Side-chain swaps in an antibody against a bacterial Knr4/Smi1-like protein

The starting design is an antibody Fv whose loops rest across helices, strands and loops of a bacterial Knr4/Smi1-like domain-containing protein. Every structure and outcome here is computed, and none is measured.

Target sequence: MENKNKNATQQCISEIEKKLNLTFPAIYKEFYLECQKSIPKSMIGTDLYHDKKELKEWALELLEEDNTENFLTDKDFVFMMHQGYMFWYFKLDGTENPIVYFYREMSLKPDRLTDLKTFLTEYPNVKVKTE

Starting design: VH: QVQLVQSGAEVKKPGASVKVSCKASGYTFTNHYMHWVRQAPGQGLEWMGYINTRWGDTKYAQNFQDRVTMTRDTSISTAYMELSRLRSDDTAVYYCARLRGLTRKNNEVYWGQGTTVTVSS VL: DIVMSQSPSSLSASVGDRVTITCKSSQSVSVPGADLNLLAWYQQKPGKSPKLLIYWASKRASGVPDRFSGSGSGTDFTLTISSLQPEDFATYYCQQHFLGHTFGQGTKLEIK

Here is the predicted structure of the unmutated complex.
């Protein structure tokens, strides 16, 4: 895969940002581009966000099945799910290194994890961040 | 109530293919993976793979990667598993299963009734 | 694929015995940020589909007698039957569902 595929993928990210009227953190854009080349071994078997794979819709359906109050807002970006019963998101609010949140089925509310940079480098060895 | 109903028994010769169906009812088909697991006579459970029924993405166990195809038809809530280039050691009972992540309710694992496939000369 | 190794492959025991079966995964099956191990134990009797006994490594499924318990984390897991009953003759499987859904090879439990 050469520069042509990378440029097309970068154009796709820009189109997603325009559609959402939001800007992805640079850390996430770099991760997205790397995933077009190769999925990290620790994340094989997960469902990673792609422009043709609307994870947020699936996450909302999980909340409905669980009878959990919808806590996702327009700025919440679901970037990863695990087999339909867990999802991870962060807020697209202009923060360069936002906090990652995690919901597992029937937990009733999300857990606060670590920042996005740490999450992407240390998954699956990421711990709940206490206040 | 969740129910998984599989197609009937098959007798095949080596080198042939078999396609087993699994019709789901009692839940939203596209919200759960469908798994395929087989069990040869006197042997343990062998996971073959799953399909994400919403998008059609699959994950196959390494031993089946080059011989198995899993598909689905969301209009009739049916999953399919096709195994090609059959050999005698593919003789087994084949199960579809909804193995969605286990919850505190714990009754959310469902198995089809099994489909016996016999491969013999 | 995550490889699941069960020990022992078969076991003979008497009614009333304490039975322990172990399962080791080739890599951690723990979900990040949660104390949740995606490890299940199943019981299977001849001619029947598997029955869930334990989920999340240590939680008993509904209707499972309290003589069944599970423990362990990360890569090392144990199923214990505290006082074996005649109906516990079966083959037992561990199963991870962190990455794929692989089973251990099974442990056949026979009564003496």
């Amino acid at each position: 895969m050469e520069n042509k595929n990378k440029n097309a993928t970068q154009q796709c990210i820009s189109e997603i940002e325009k559609k959402l009227n939001l800007t992805f953190p640079a850390i996430y854009k770099e991760f997205y581009l790397e995933c077009q080349k190769s999925i990290p071994k620790s994340m094989i078997g997960t469902d990673l966000y792609h422009d043709k794979k609307e994870l947020k819709e699936w996450a909302l359906e999980l909340l409905e099945e669980d009878n959990t109050e919808n806590f996702l807002t327009d700025k919440d970006f679901v970037f990863m799910m695990h087999q339909g019963y867990m999802f991870w998101y962060f807020k697209l609010d202009g923060t360069e290194n936002p906090i990652v949140y995690f919901y597992r089925e029937m937990s009733l509310k999300p857990d606060r994890l670590t920042d996005l940079k740490t999450f992407l480098t240390e998954y699956p060895n990421v711990k709940v961040k206490t206040e | 109530q969740v129910q998984l109903v599989q197609s009937g028994a098959e007798v095949k010769k080596p080198g042939a293919s078999v396609k087993v169906s699994c019709k789901a009812s009692g839940y939203t088909f596209t919200n759960h993976y469908m798994h395929w697991v087989r069990q040869a006579p006197g042997q343990g459970l062998e996971w073959m793979g799953y399909i994400n029924t919403r998008w059609g993405d699959t994950k196959y166990a390494q031993n089946f990667q080059d011989r198995v195809t899993m598909t689905r038809d969301t209009s009739i809530s049916t999953a399919y598993m096709e195994l090609s280039r059959l050999r005698s050691d593919d003789t087994a009972v084949y199960y579809c299963a909804r193995l969605r992540g286990l919850t505190r309710k714990n009754n959310e694992v469902y198995w089809g009734q099994g489909t016996t496939v016999t491969v013999s000369s | 694929d995550i490889v699941m190794s069960q020990s022992p492959s078969s076991l003979s025991a008497s009614v009333g015995d304490r039975v322990t079966i172990t399962c080791k995964s080739s890599q951690s099956v723990s979900v990040p940020g949660a104390d949740l191990n995606l490890l299940a134990w199943y019981q299977q009797k001849p001619g029947k589909s598997p029955k869930l006994l334990i989920y999340w490594a240590s939680k008993r499924a509904s209707g499972v007698p309290d003589r069944f318990s599970g423990s362990g984390s990360g890569t090392d897991f144990t199923l214990t039957i505290s006082s074996l009953q005649p109906e516990d003759f079966a083959t037992y499987y561990c199963q991870q569902h962190f990455l794929g859904h692989t089973f251990g090879q099974g442990t056949k439990l026979e009564i003496k």

Residues are numbered sequentially along each chain, not by an antibody scheme. The first two heavy-chain loops gather around target D47, K53, W58 and E61, while the third reaches target Y85, E105 and M106. The light-chain loops cover target I44, H82, M86, F102 and the stretch around P124. Each trial alters the best design so far, called the parent.

Problem 1. Heavy-chain K105 grazes target M106, and light-chain H97 hydrogen-bonds to target Y85. What happens with heavy-chain K105E and light-chain H97L together?

Solution. The pair ranks better and becomes the parent. The glutamate has no lasting contact, the leucine brushes target H82, Q83 and Y85, and heavy-chain N31 gains a backbone hydrogen bond to target W58. These contacts explain little, and neither swap can be credited alone.

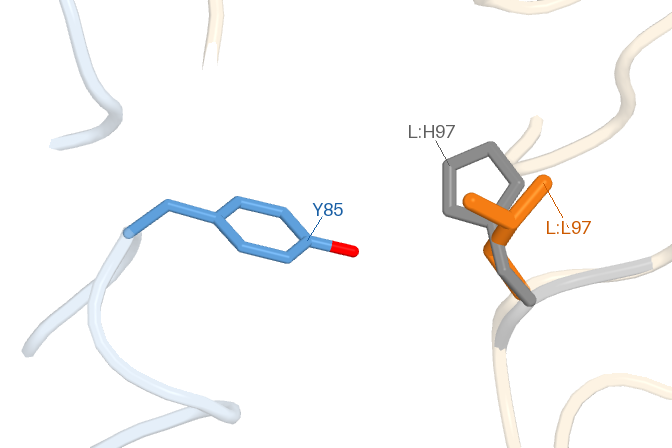
Light-chain H97L beside target Y85, with the old side chain gray, the new one orange and the target blue. In every panel, a dashed line is a polar contact in that particular model; the text goes by what most predictions agree on, which may be fewer bonds.

Problem 2. Heavy-chain N31 hydrogen-bonds to target W58, E61 and E65, while heavy-chain R54 lies against that tryptophan and forms a salt bridge with target E61. How does N31D/R54D fare?

Solution. It ranks far worse. No reliable pose emerges, so new contacts cannot be read. Two carboxylates facing two target glutamates would probably be repelled, though the share of each swap is unknown.

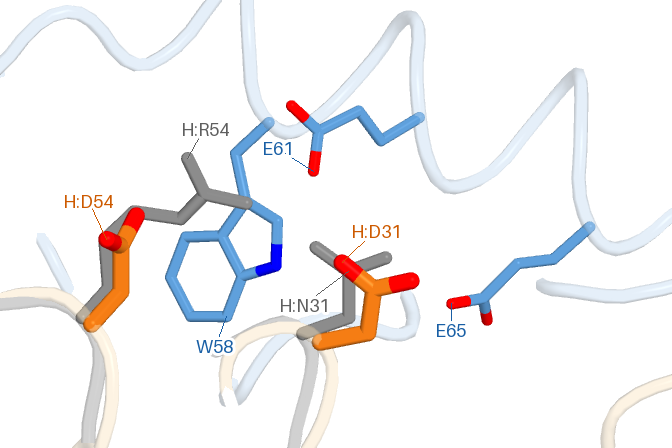
Heavy-chain N31D/R54D laid onto the parent's pose, with target W58, E61 and E65.

Problem 3. Heavy-chain L102 rests against target E105. What does trimming it with L102A do?

Solution. The swap is predicted to be harmless, but is not kept. Alanine loses the contact, while others appear, including light-chain W56 against target E105 and a hydrogen bond from heavy-chain R104 to the target S107 backbone. These may offset the loss.

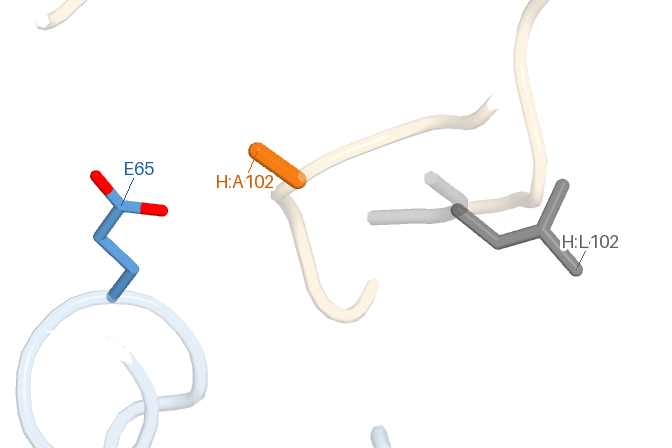
Heavy-chain L102A with target E65, the parent laid onto the new pose.

Problem 4. Heavy-chain Y33 hydrogen-bonds to target D47 and presses against target W58 and Q83. How does Y33S, which retains a hydroxyl, compare?

Solution. This variant is predicted to bind much more weakly. Serine holds no stable contact, and the bond from heavy-chain N31 to target W58 disappears too. The tyrosine ring likely does two jobs, filling space and carrying its hydroxyl within reach of the aspartate.

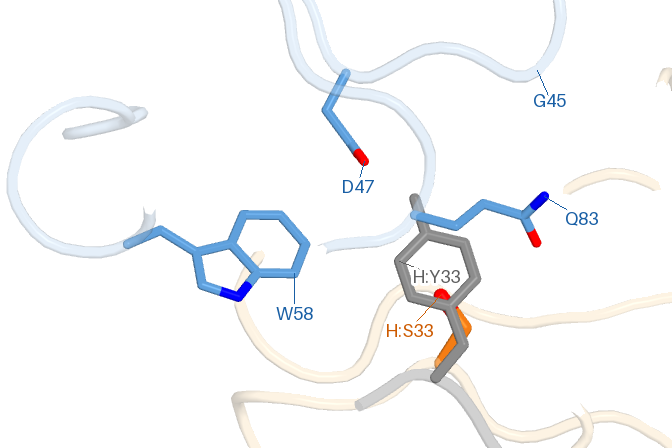
Heavy-chain Y33S among target G45, D47, W58 and Q83.

Problem 5. Heavy-chain H32 hydrogen-bonds to target E65, and heavy-chain Y50 skims target G45 and Q83. Where does H32N/Y50I rank?

Solution. It ranks worse than the parent. Neither new residue engages the target steadily, heavy-chain N31 loses its bond to target W58, and heavy-chain R100 comes off target Y85. The missing histidine bond is a plausible cause, but the two swaps are not tested apart.

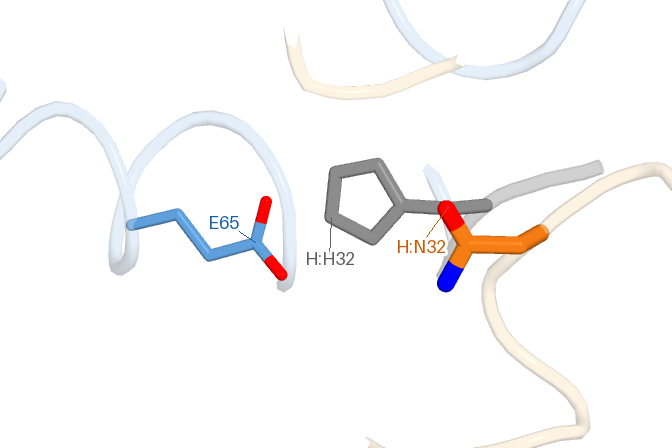
Heavy-chain H32N beside target E65.

Problem 6. Light-chain L38 sits against target M86. What follows from putting a ring there with L38Y?

Solution. Weaker binding is predicted. Tyrosine touches both target Y85 and M86, while light-chain W56 shifts from target R104 to E105. The larger side chain may disturb the surrounding fit, since touching more residues need not mean fitting them better.

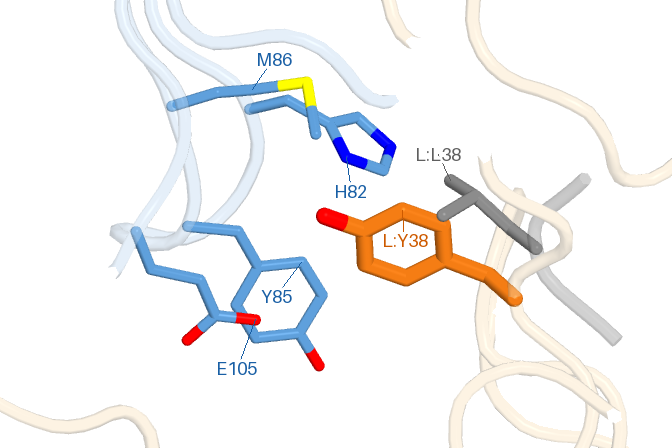
Light-chain L38Y with target H82, Y85, M86 and E105.

Problem 7. Light-chain H101 leans on target Q83 and hydrogen-bonds to it. What is the effect of H101N?

Solution. The swap is predicted to be helpful and joins the parent. Asparagine keeps the hydrogen bond, heavy-chain G101 gains a backbone bond to target E105, and heavy-chain R104 bonds to the target S107 backbone. A smaller amide may satisfy the glutamine while letting the third heavy-chain loop settle closer.

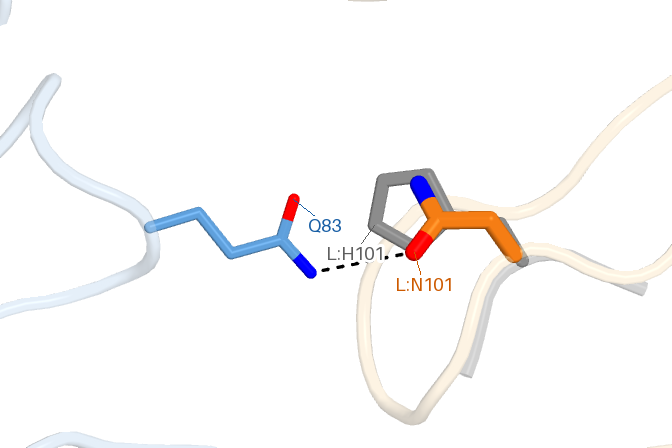
Light-chain H101N beside target Q83.

Problem 8. Heavy-chain W55 lies across target K53, E54, L55 and W58. How does a smaller hydrophobic residue, W55V, perform?

Solution. The variant ranks worse. Valine contacts only target K52, and the salt bridge between heavy-chain D57 and target K53 breaks. Valine seems too small for a surface that the broad indole ring spans.

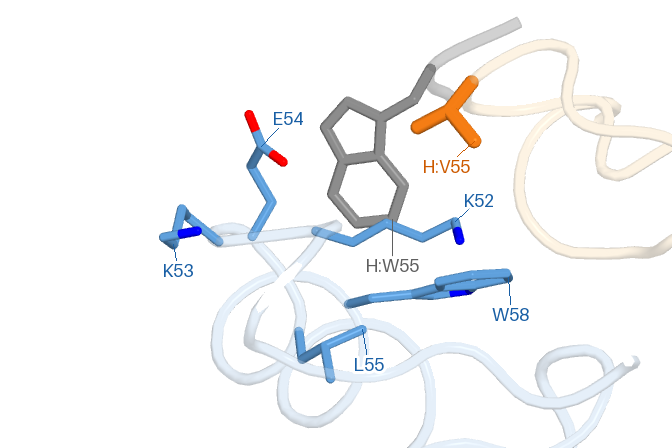
Heavy-chain W55V with target K52, K53, E54, L55 and W58.

Problem 9. The parent still has heavy-chain W55 on those four target residues. What about the long, charged side chain of W55K?

Solution. Lysine is predicted to be very harmful. It finds no steady partner, heavy-chain N31 and Y33 lose contacts with target W58, and the former also stops pressing on target E61. Taken with valine, this suggests that the patch favors a broad, largely nonpolar face, which a flexible cation cannot offer.

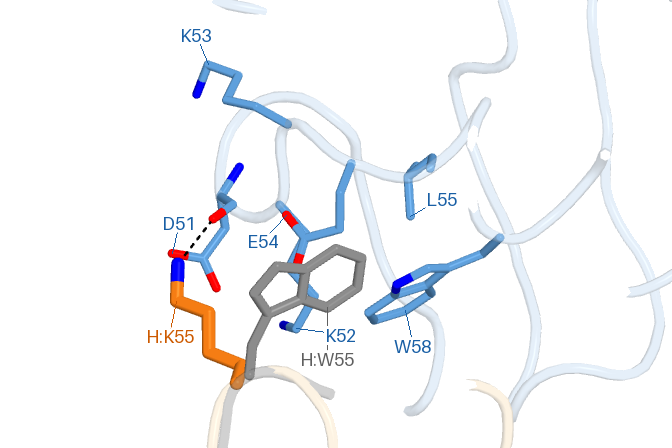
Heavy-chain W55K with target D51 through L55, and W58.

Problem 10. Light-chain F98 makes a backbone hydrogen bond to target H82. What does adding a hydroxyl with F98Y change?

Solution. The ranking is about the same, and the parent stays. Tyrosine preserves that bond and adds one to the target S42 backbone, while heavy-chain R100 gains a backbone bond to target Y85. The new bonds may only repay the cost of taking polar groups out of water.

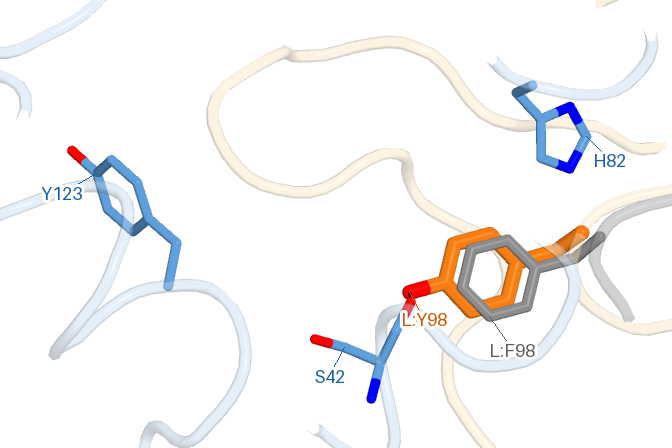
Light-chain F98Y with target S42, H82 and Y123.

Problem 11. Light-chain F98, with its backbone bond to target H82, now becomes small and polar. How does F98T do?

Solution. It is predicted to bind more weakly. The backbone bond survives and light-chain L38 reaches target Y85, but heavy-chain R104 loses its bond to target S107. Since tyrosine is tolerated, an aromatic ring may help shape this region, although the direct contacts do not show how.

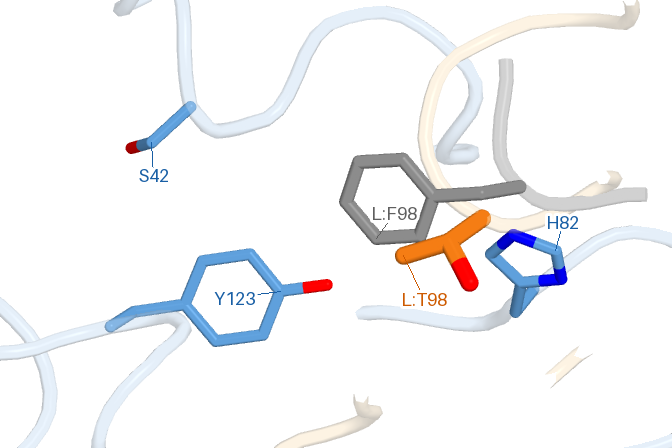
Light-chain F98T with target S42, H82 and Y123.

Problem 12. Heavy-chain R54 rests on target W58 and pairs with target E61. What comes of R54M, which is long but neutral?

Solution. Much weaker binding is predicted. Methionine keeps neither contact, and the third heavy-chain loop loses bonds to target E105 and S107, despite light-chain gains at target F102 and V128. Arginine's charge probably holds it beside the tryptophan, a reading that also fits trial 2.

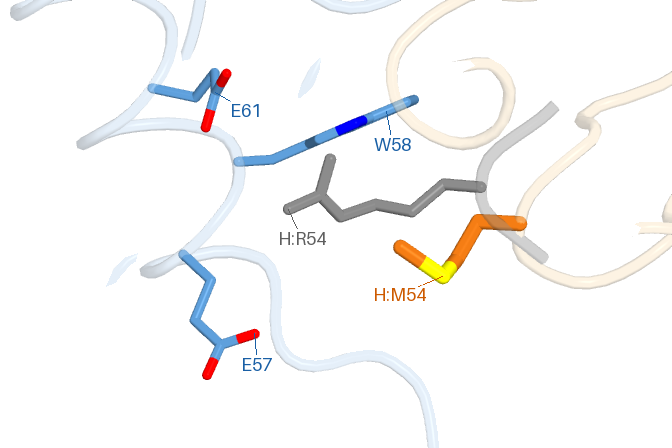
Heavy-chain R54M with target E57, W58 and E61.

Problem 13. Heavy-chain R104 hydrogen-bonds to target T68 and the backbones of D66 and S107, and lies against target M106 and L108. What does reversing its charge with R104D do?

Solution. The swap is predicted to be harmless, though it is not carried forward. Aspartate only grazes target M106, heavy-chain G101 and L102 lose backbone bonds to target E105, and light-chain V31 gains contact with target F102. The contacts do not explain why so much can be lost at so little cost.

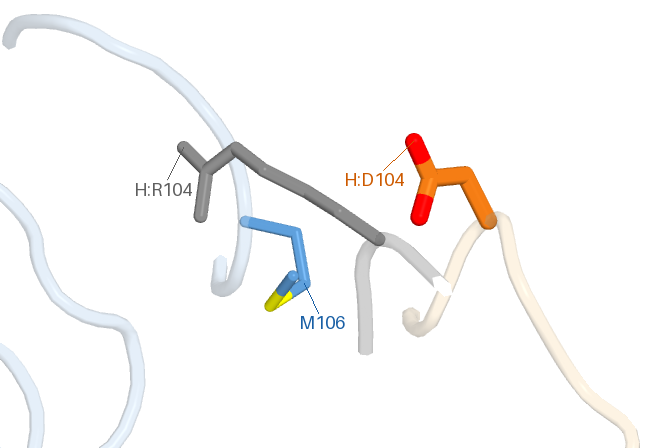
Heavy-chain R104D with target M106, the parent laid onto the new pose.

Problem 14. Light-chain P32 nestles against target Y123 and P124. Where does P32Y land?

Solution. It is predicted to bind more tightly and becomes the parent. Tyrosine lies against target F102 and L113, and its backbone hydrogen-bonds to that of target P124. Light-chain F98 trades its bond to target H82 for contact with target P124, and light-chain L36 leaves target M86. The gain plausibly comes from covering a hydrophobic patch, perhaps aided by a backbone NH that proline lacks.

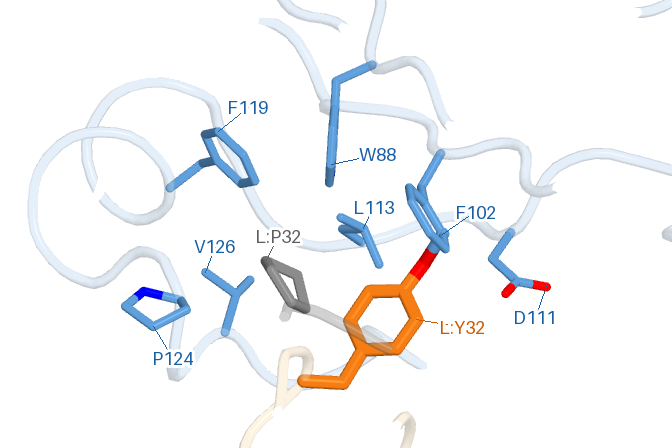
Light-chain P32Y among target residues including F102, L113 and P124.

Problem 15. Heavy-chain D57 forms a salt bridge with target K53 but sits near the like charge of target D47. What does lengthening it with D57E bring?

Solution. The ranking hardly moves, so the parent stands. Glutamate has the same two neighbors, presumably leaving attraction and repulsion in a similar balance.

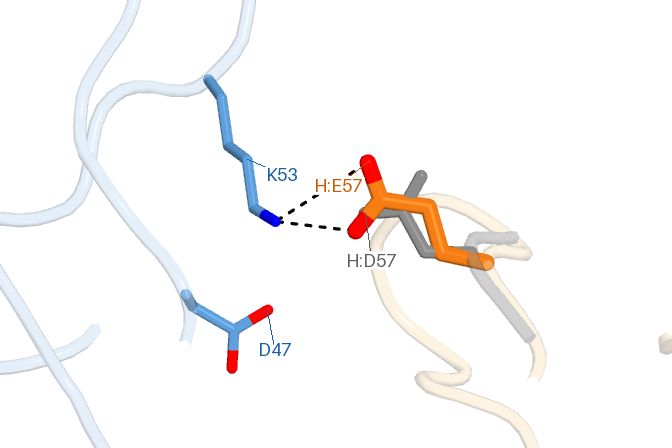
Heavy-chain D57E with target D47 and K53.

The best design is that of trial 14, carrying heavy-chain K105E and light-chain P32Y/H97L/H101N. It ranks far better than the start, and its interface is predicted with confidence.

Final design: VH: QVQLVQSGAEVKKPGASVKVSCKASGYTFTNHYMHWVRQAPGQGLEWMGYINTRWGDTKYAQNFQDRVTMTRDTSISTAYMELSRLRSDDTAVYYCARLRGLTRENNEVYWGQGTTVTVSS VL: DIVMSQSPSSLSASVGDRVTITCKSSQSVSVYGADLNLLAWYQQKPGKSPKLLIYWASKRASGVPDRFSGSGSGTDFTLTISSLQPEDFATYYCQQLFLGNTFGQGTKLEIK

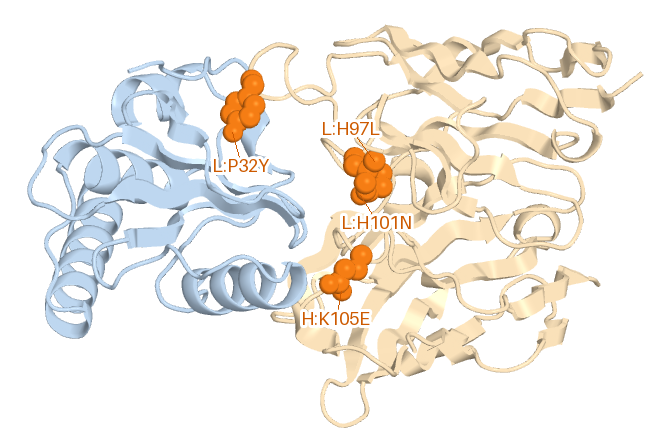
The whole final complex, target pale blue and binder pale orange, with side chains that differ from the start as orange spheres.

What does this target want from a binder? The predictions favor a heavy-chain cluster around target W58: tyrosine at 33 to reach target D47, arginine at 54 to pair with target E61, and tryptophan at 55 to cover the adjoining surface. Heavy-chain N31 and H32 supply hydrogen bonds to the nearby glutamates, though neither is tested alone.

On the light-chain side, they favor tyrosine at 32 against target F102 and L113, a compact amide at 101 for target Q83, an aromatic ring at 98, and leucine over tyrosine at 38. Heavy-chain 57, 102 and 104 tolerate the swaps tried. Above all, the predictions argue against shrinking the aromatic residues around target W58, putting lysine at heavy-chain 55, or removing the positive charge that faces target E61.